The target was an AraC effector-binding domain-containing protein.

Target sequence: MQPRIETIAAKTLVGMRLTMSLTHNRTSDLWRAFMPLRHQIANQLSTELISLQTYPAGYFDAFNPAVEFEKWALAEMSDVGNVPDKMQAFTLPGGLYAVFLDKGSSSDTRTIQYIFTTWLPASAYELDHRPHFEVLGANYKNADPHSEEEIWIPIRPKTMAIPI

Starting minibinder sequence: DERARERLEELRRELEEAERELSRELGAAIPRIMDKFRRNADDDDDPDDDDDDDDQEEAVKRVLREHARRLSVIRDARSALRRLQ

Co-folded model of the target and the binder:
């Protein structure tokens, strides 16, 4: 499996956020709150939705499931417009991303595991300090084995290759 | 013996790097696995009461437990090695 490598401009997104951890995961609460209100986004660029995570500095240095991160449920705005009352704007940083197509049901972990156990370690890249996200498009259907979504990871070239 | 010390120091560095690599892997993968499993972002108001839901949850929990076990093994090995120093 090979990703596409993309450089994108910054994007304006709008949606809702919650702080959570792996031990106190609030993802279902977030989406349950967001989905009924998503139609209030009058200038949405497309029907695509974005699931996004922002992590504190050092989050990846030592695995600890109790450390909090911020999760967002978002849609892209086509231009600057009125942000709904219960929502917030989020600026997605531009830059270099690796993009993987993930086919499978919500319990199919194989693509995610491949990315982080196989592809990323063997690549010329490492994770960059920008949000991680998924793009949920027209072929996304939760719990459907034919569901499709894009997995976007922020990357930068490794500071490798100072041979000794 | 000096050769034995060099081997122990090499092993210590290898275990430290293995733990850092696994921590980055787990920190990147596990939140995404949990998100995909717990997200419901489609318009289907019918919870699919497919009796597979419990089996799917257990399958995801098994993956999560295996990753936790891998990290625990490395941490235990590092702790044991520190007692030799």

All structures and effects on binding were predicted by computation, not measured.

## Design 1

The binder received I to V at position 33, K to N at 36, R to Q at 38 and A to I at 41. Originally, I33 touched target T109 and I112, K36 formed a salt bridge with target D102, R38 met target N25 and T27, and A41 met target W31 and Y140.

Set against the starting sequence, this variant was a weaker predicted binder. The binder shifted, and I41 reached target M35 and L136, but that apparently could not offset losses that included the D102 salt bridge.

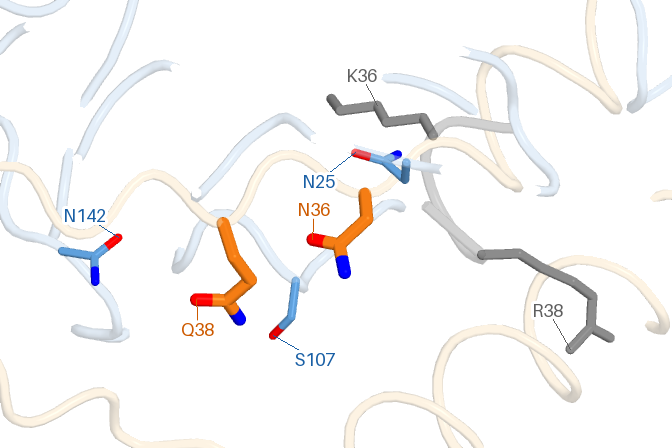
K to N at 36 and R to Q at 38 (old side chains gray, new orange, old binder laid onto the new pose) near target N25, S107 and N142 (blue). Each close-up shows one of several predicted models, with close polar atoms joined by dashes; some don't hold up in repeat predictions, and the text doesn't count them.

## Design 2

The substitutions were E to Y at position 17, which had no steady contact, and R to Q at 32, where arginine lay against target I112 and H132 and paired with E134.

With these made, binding would probably be severely compromised. No reliable placement emerged, so the loss of that charge pair was only a suspected cause.

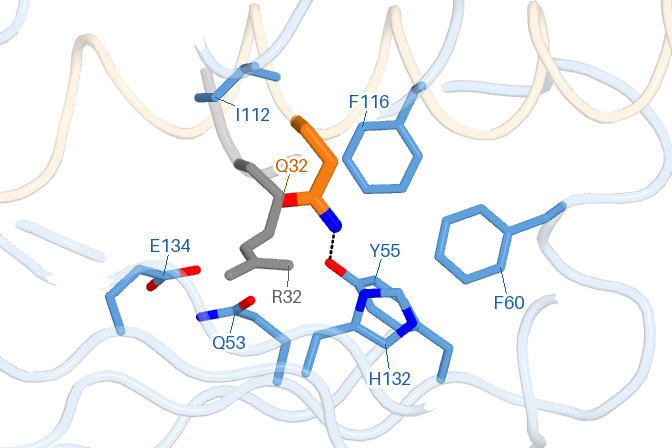
R to Q at 32, with target I112, H132 and E134.

## Design 3

This design combined A to L at position 28, A to V at 29, V to H at 60 and V to T at 63. Both alanines rested on target F116, V60 met target S107, and V63 grazed target T109 and Q113.

The predicted verdict was strongly detrimental. L28 reached target L127, while binder R32 lost its hydrogen bond to the target F133 backbone. Larger side chains may have disturbed the close fit against F116.

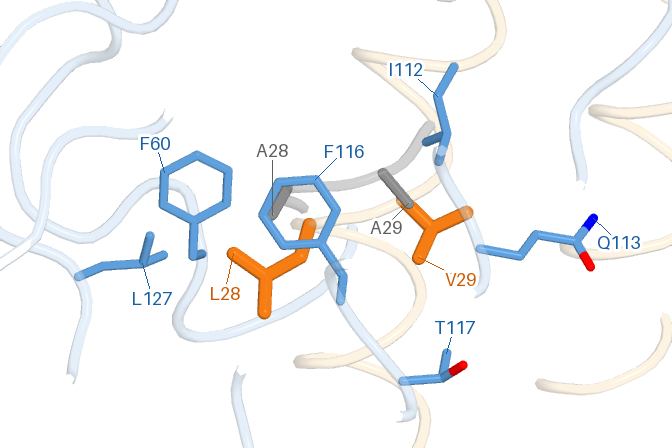
A to L at 28 and A to V at 29, near target F60, F116 and L127.

## Design 4

Next came E to D at position 25, R to D at 38, R to Y at 39 and A to I at 41. Their old target partners included, respectively, F116, N25, E149 (a salt bridge) and W31.

Against the target, these made for a worse predicted binder. In a shifted pose, Y39 hydrogen-bonded to target S51 and E134, perhaps a poor exchange for the salt bridge.

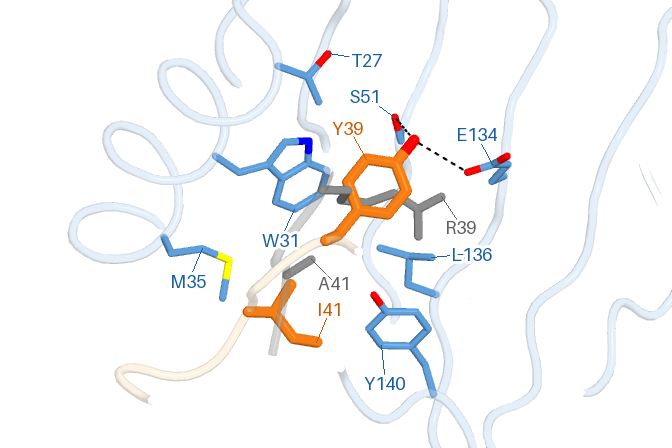
R to Y at 39 and A to I at 41, near target W31, E134 and Y140.

## Design 5

The substitutions were E to Y at position 17, P to A at 31, R to E at 38 and N to G at 40. E17 had no steady partner, P31 touched target L22 and Y55, R38 target N25 and T27, and N40 target N142.

This variant was a stronger predicted binder than the start and became the parent sequence. The pose shifted, with Y17 hydrogen-bonding to target E126 and resting on M160. Removing proline may also have relieved helix strain, though no substitution was tested alone.

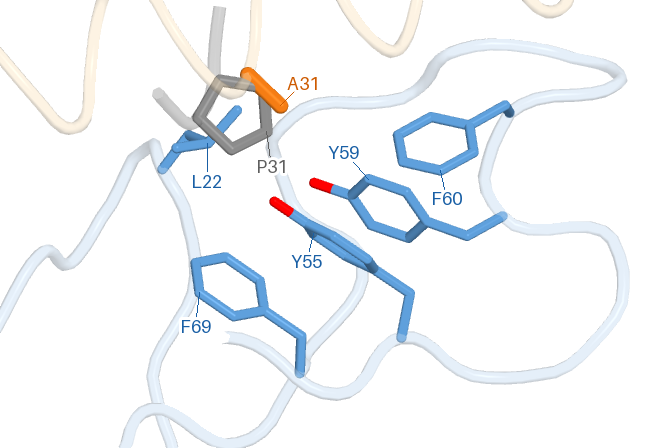
P to A at 31, near target L22, Y55 and F60.

## Design 6

This design made A to P at position 31 and I to V at 33. A31 had only brushed target L22 and nearby aromatics, while I33 touched target T109, I112 and Q113.

Binding would probably suffer greatly from this pair. P31 met target L22, Y59 and F63, but V33 lost target Q113. Proline lacks the backbone hydrogen that a helix uses for bonding, which may have outweighed its contacts.

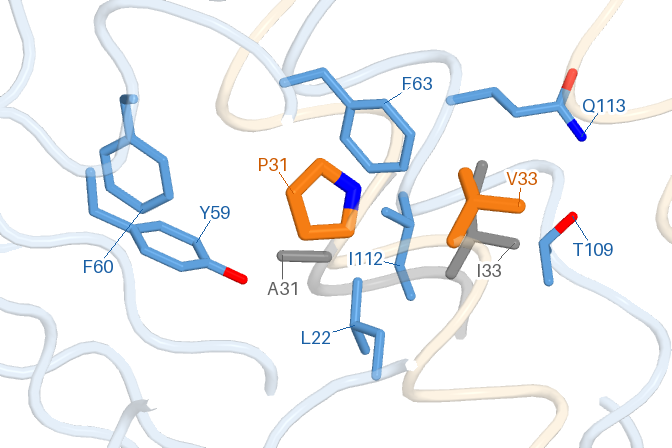
A to P at 31 and I to V at 33, near target L22, F63 and I112.

## Design 7

Here E to I at position 10 joined A to F at 28, A to R at 29 and F to D at 37. E10 had touched target I164, both alanines target F116, and F37 target S107 and T109.

The computed verdict was strongly detrimental. The binder moved, with F28 against target H132 and R29 bonding to target Q113. As in design 3, bulk at 28 and 29 was a plausible cause.

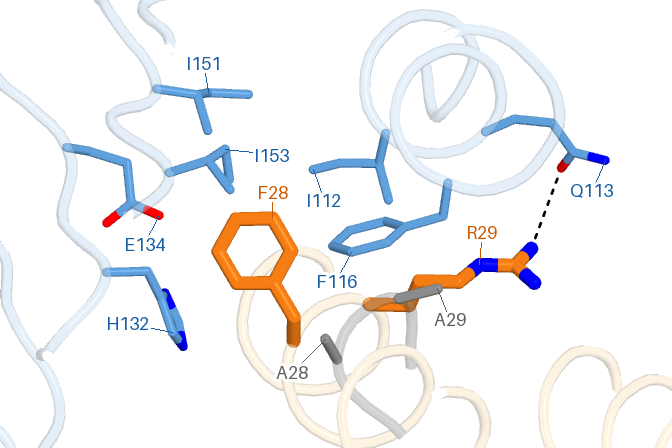
A to F at 28 and A to R at 29, near target Q113, F116 and H132.

## Design 8

The substitutions were E to V at position 21, beside the like-charged target E126, and R to F at 70, which lay against target P121.

These made for a worse modelled binder. V21 touched target E126 and I162, while F70 only grazed target T117. Removing the repulsion possibly counted for less than losing the arginine's contact.

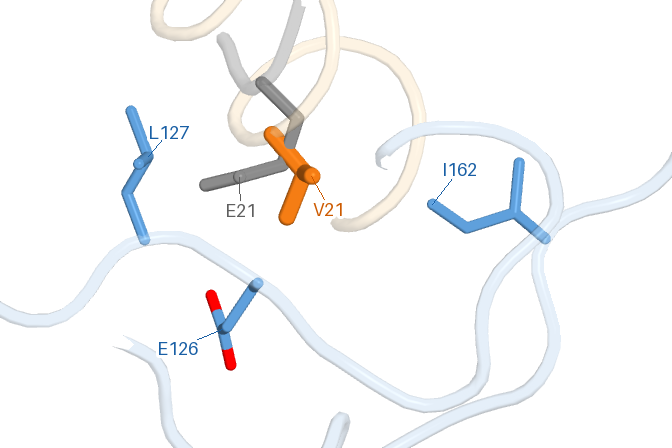
E to V at 21, near target E126 and I162.

## Design 9

This design carried E to R at position 6, E to S at 21, R to L at 32 and F to V at 37. E6 had no steady partner, E21 neighboured target E126, R32 paired with target E134, and F37 touched target S107 and T109.

Set against the parent sequence, it was a far weaker predicted binder. It docked differently, with L32 on target F60 and F63, suggesting that the arginine had helped fix the orientation.

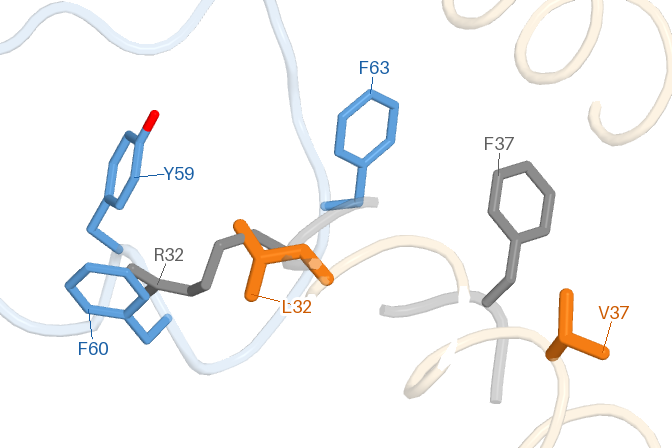
R to L at 32 and F to V at 37, with the old binder laid onto the new pose, and target Y59, F60 and F63.

## Design 10

The substitutions were F to I at position 37, A to K at 41, D to Y at 42 and E to V at 66. F37 touched target S107 and T109, A41 had no steady partner, D42 paired with the target's R32, and E66 grazed target T117.

Binding would probably be improved, and all four were carried forward. Y42 spread across target S28, W31, M35 and N142, and V66 settled on target T117. This added packing may have more than repaid the lost salt bridge.

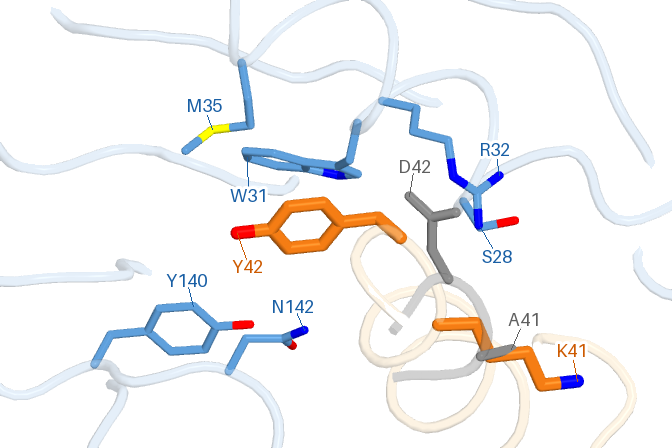
D to Y at 42 and A to K at 41, near target W31, R32 and M35.

## Design 11

Next came S to I at position 23 and D to A at 55. S23 had hydrogen-bonded to the target D61 backbone, and D55 had touched target S107.

The predicted verdict was beneficial, making this the parent sequence. Both new residues only skimmed the target, although binder A31 gained target L22. The contacts did not clearly explain the gain.

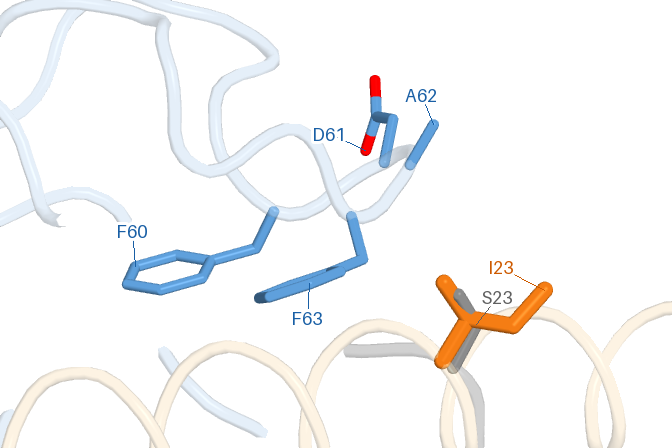
S to I at 23, near target F60, D61 and F63.

## Design 12

This design made E to Q at position 14, which lacked steady contacts, and D to S at 43, a loop position grazing target N142.

These made for an essentially unchanged predicted binder, and the parent sequence stayed. Q14 met target M160 and P163, and S43 bonded to target N142, but these contacts apparently added little.

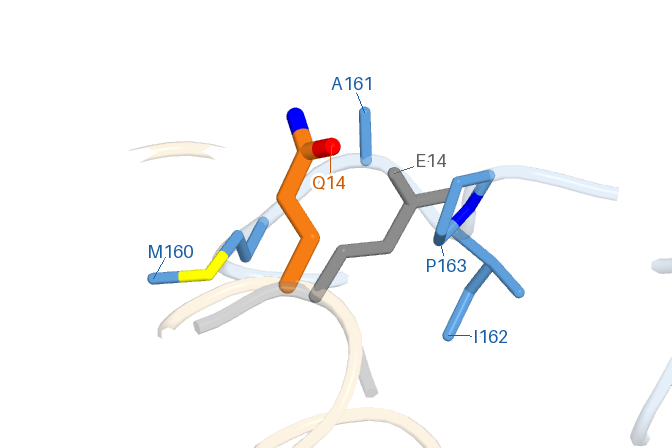
E to Q at 14, near target M160 and P163.

## Design 13

The substitutions were R to Q at position 24, I to L at 37, R to L at 39 and A to R at 59. R24 had paired with target D61, and R39 with target E134 and E149. I37 touched target T109, which A59 only brushed.

Beside the parent sequence, this was a far weaker predicted binder. Q24 hydrogen-bonded to target D61, and L39 kept only target W31. The lost salt bridges were the likely cost.

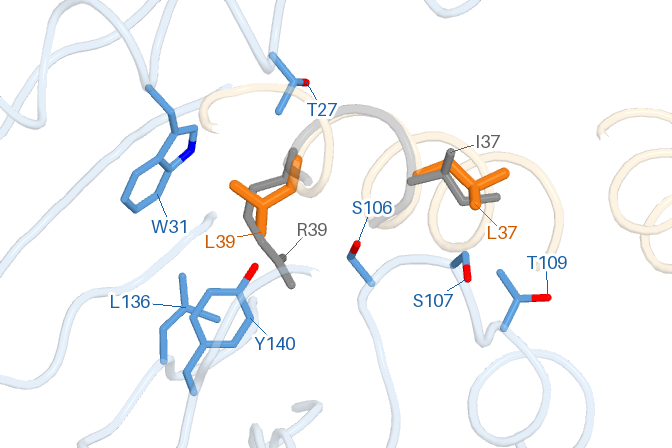
R to L at 39 and I to L at 37, near target W31, T109 and L136.

## Design 14

This design combined R to K at position 24, R to D at 32, D to N at 43 and V to A at 63. The arginines had paired with target D61 and E134 respectively, D43 grazed target N142, and V63 touched target Q113 and T117.

Binding would probably be badly compromised. Both salt bridges vanished, A63 lost steady contact, and D32 placed a negative charge beside target E134, likely turning attraction into repulsion.

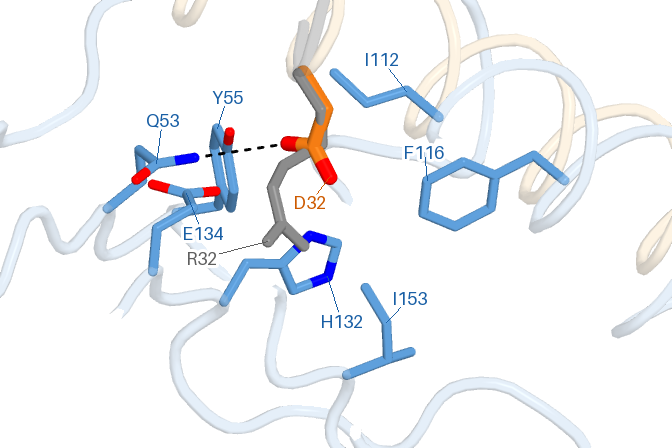
R to D at 32, near target Q53, H132 and E134.

## Design 15

Here E to D at position 6 accompanied I to N at 23, E to V at 25 and D to P at 35. E6 had no steady partner, I23 skimmed the target F60 loop, E25 touched target L120 and P121, and D35 paired with target K71.

The computed verdict was strongly detrimental. V25 made only glancing contact, and P35 touched target L22 but lost the salt bridge. Proline may also have distorted the helix.

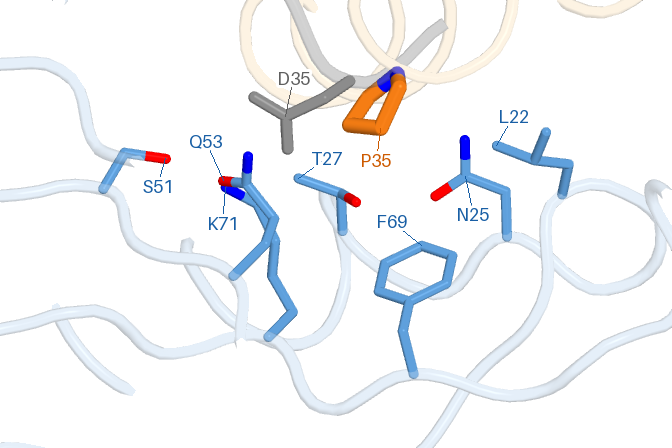
D to P at 35, near target L22 and K71.

## Design 16

The substitutions were R to Q at position 32 and M to Y at 34. Binder R32 had bonded to target E134, H132 and the F133 and W152 backbones, while M34 touched target L22.

These made for a worse predicted binder. Y34 kept its L22 contact, and Q32 kept its packing and H132 bond, pointing to the lost salt bridge and backbone bonds as the likely cause.

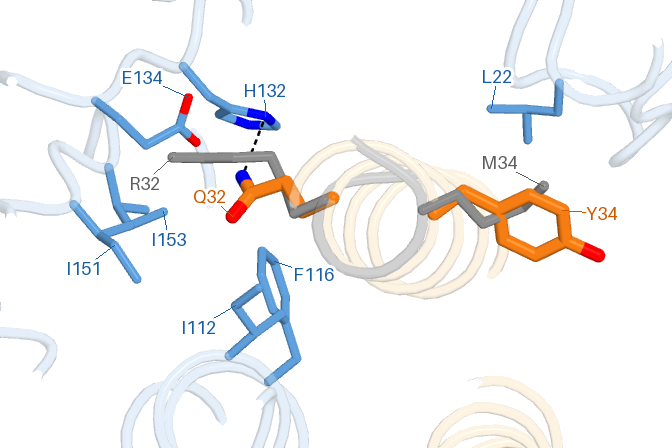
R to Q at 32 and M to Y at 34, near target L22, H132 and E134.

## Design 17

This design made R to L at position 32, G to A at 40, Y to S at 42 and D to L at 52. Binder R32 held its network around target E134, G40 bonded through its backbone to target N142, Y42 covered target W31 and M35, and D52 grazed target S107.

Set against the parent sequence, it was a weaker predicted binder. L32 still packed but made no polar bonds, A40 lost its hydrogen bond, and S42 kept only target S28. Each loss may have contributed.

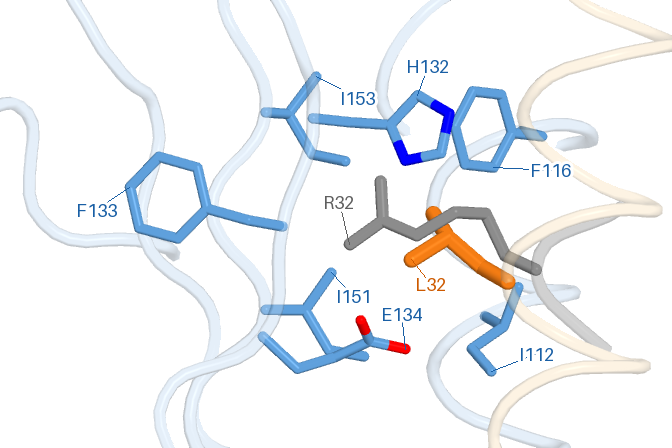
R to L at 32, near target F116, E134 and I151.

## What the predictions favored

Design 11 was the best overall, carrying the substitutions of designs 5, 10 and 11, and was predicted to bind far better than the start.

Final sequence: DERARERLEELRRELEYAERELIRELGAAIARIMDKIERGKYDDDDPDDDDDDDAQEEAVKRVLRVHARRLSVIRDARSALRRLQ

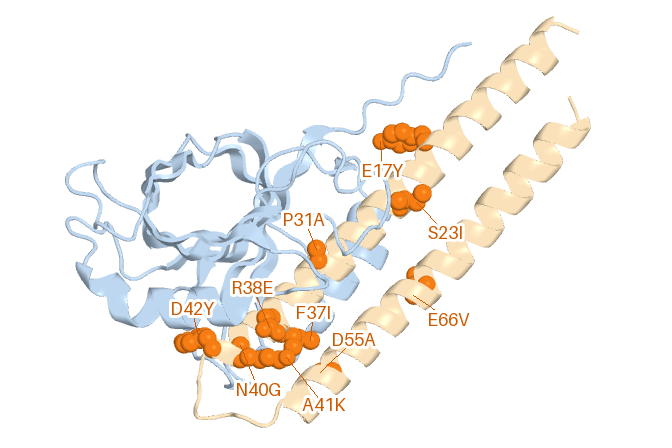
The final complex, with the target pale blue, the binder pale orange and side chains that differ from the start as orange spheres.

Because substitutions came in groups, single-position preferences remained inferences. The binder's first helix carried most of the interface. The predictions favored arginine at 32, facing target E134, and every design that replaced it fared worse. They also favored keeping binder R39 against target E134 and E149, and binder R24, D35 and K36 against target D61, K71 and D102, respectively.

Around those charge pairs, they favored alanines at 28 and 29 against target F116, tyrosine at 17 near target E126 and M160, and tyrosine at 42 over target W31 and M35. They disfavored bulk at 28 and 29, proline at 31 or 35, and trading the arginines at 32 or 39 for packing alone.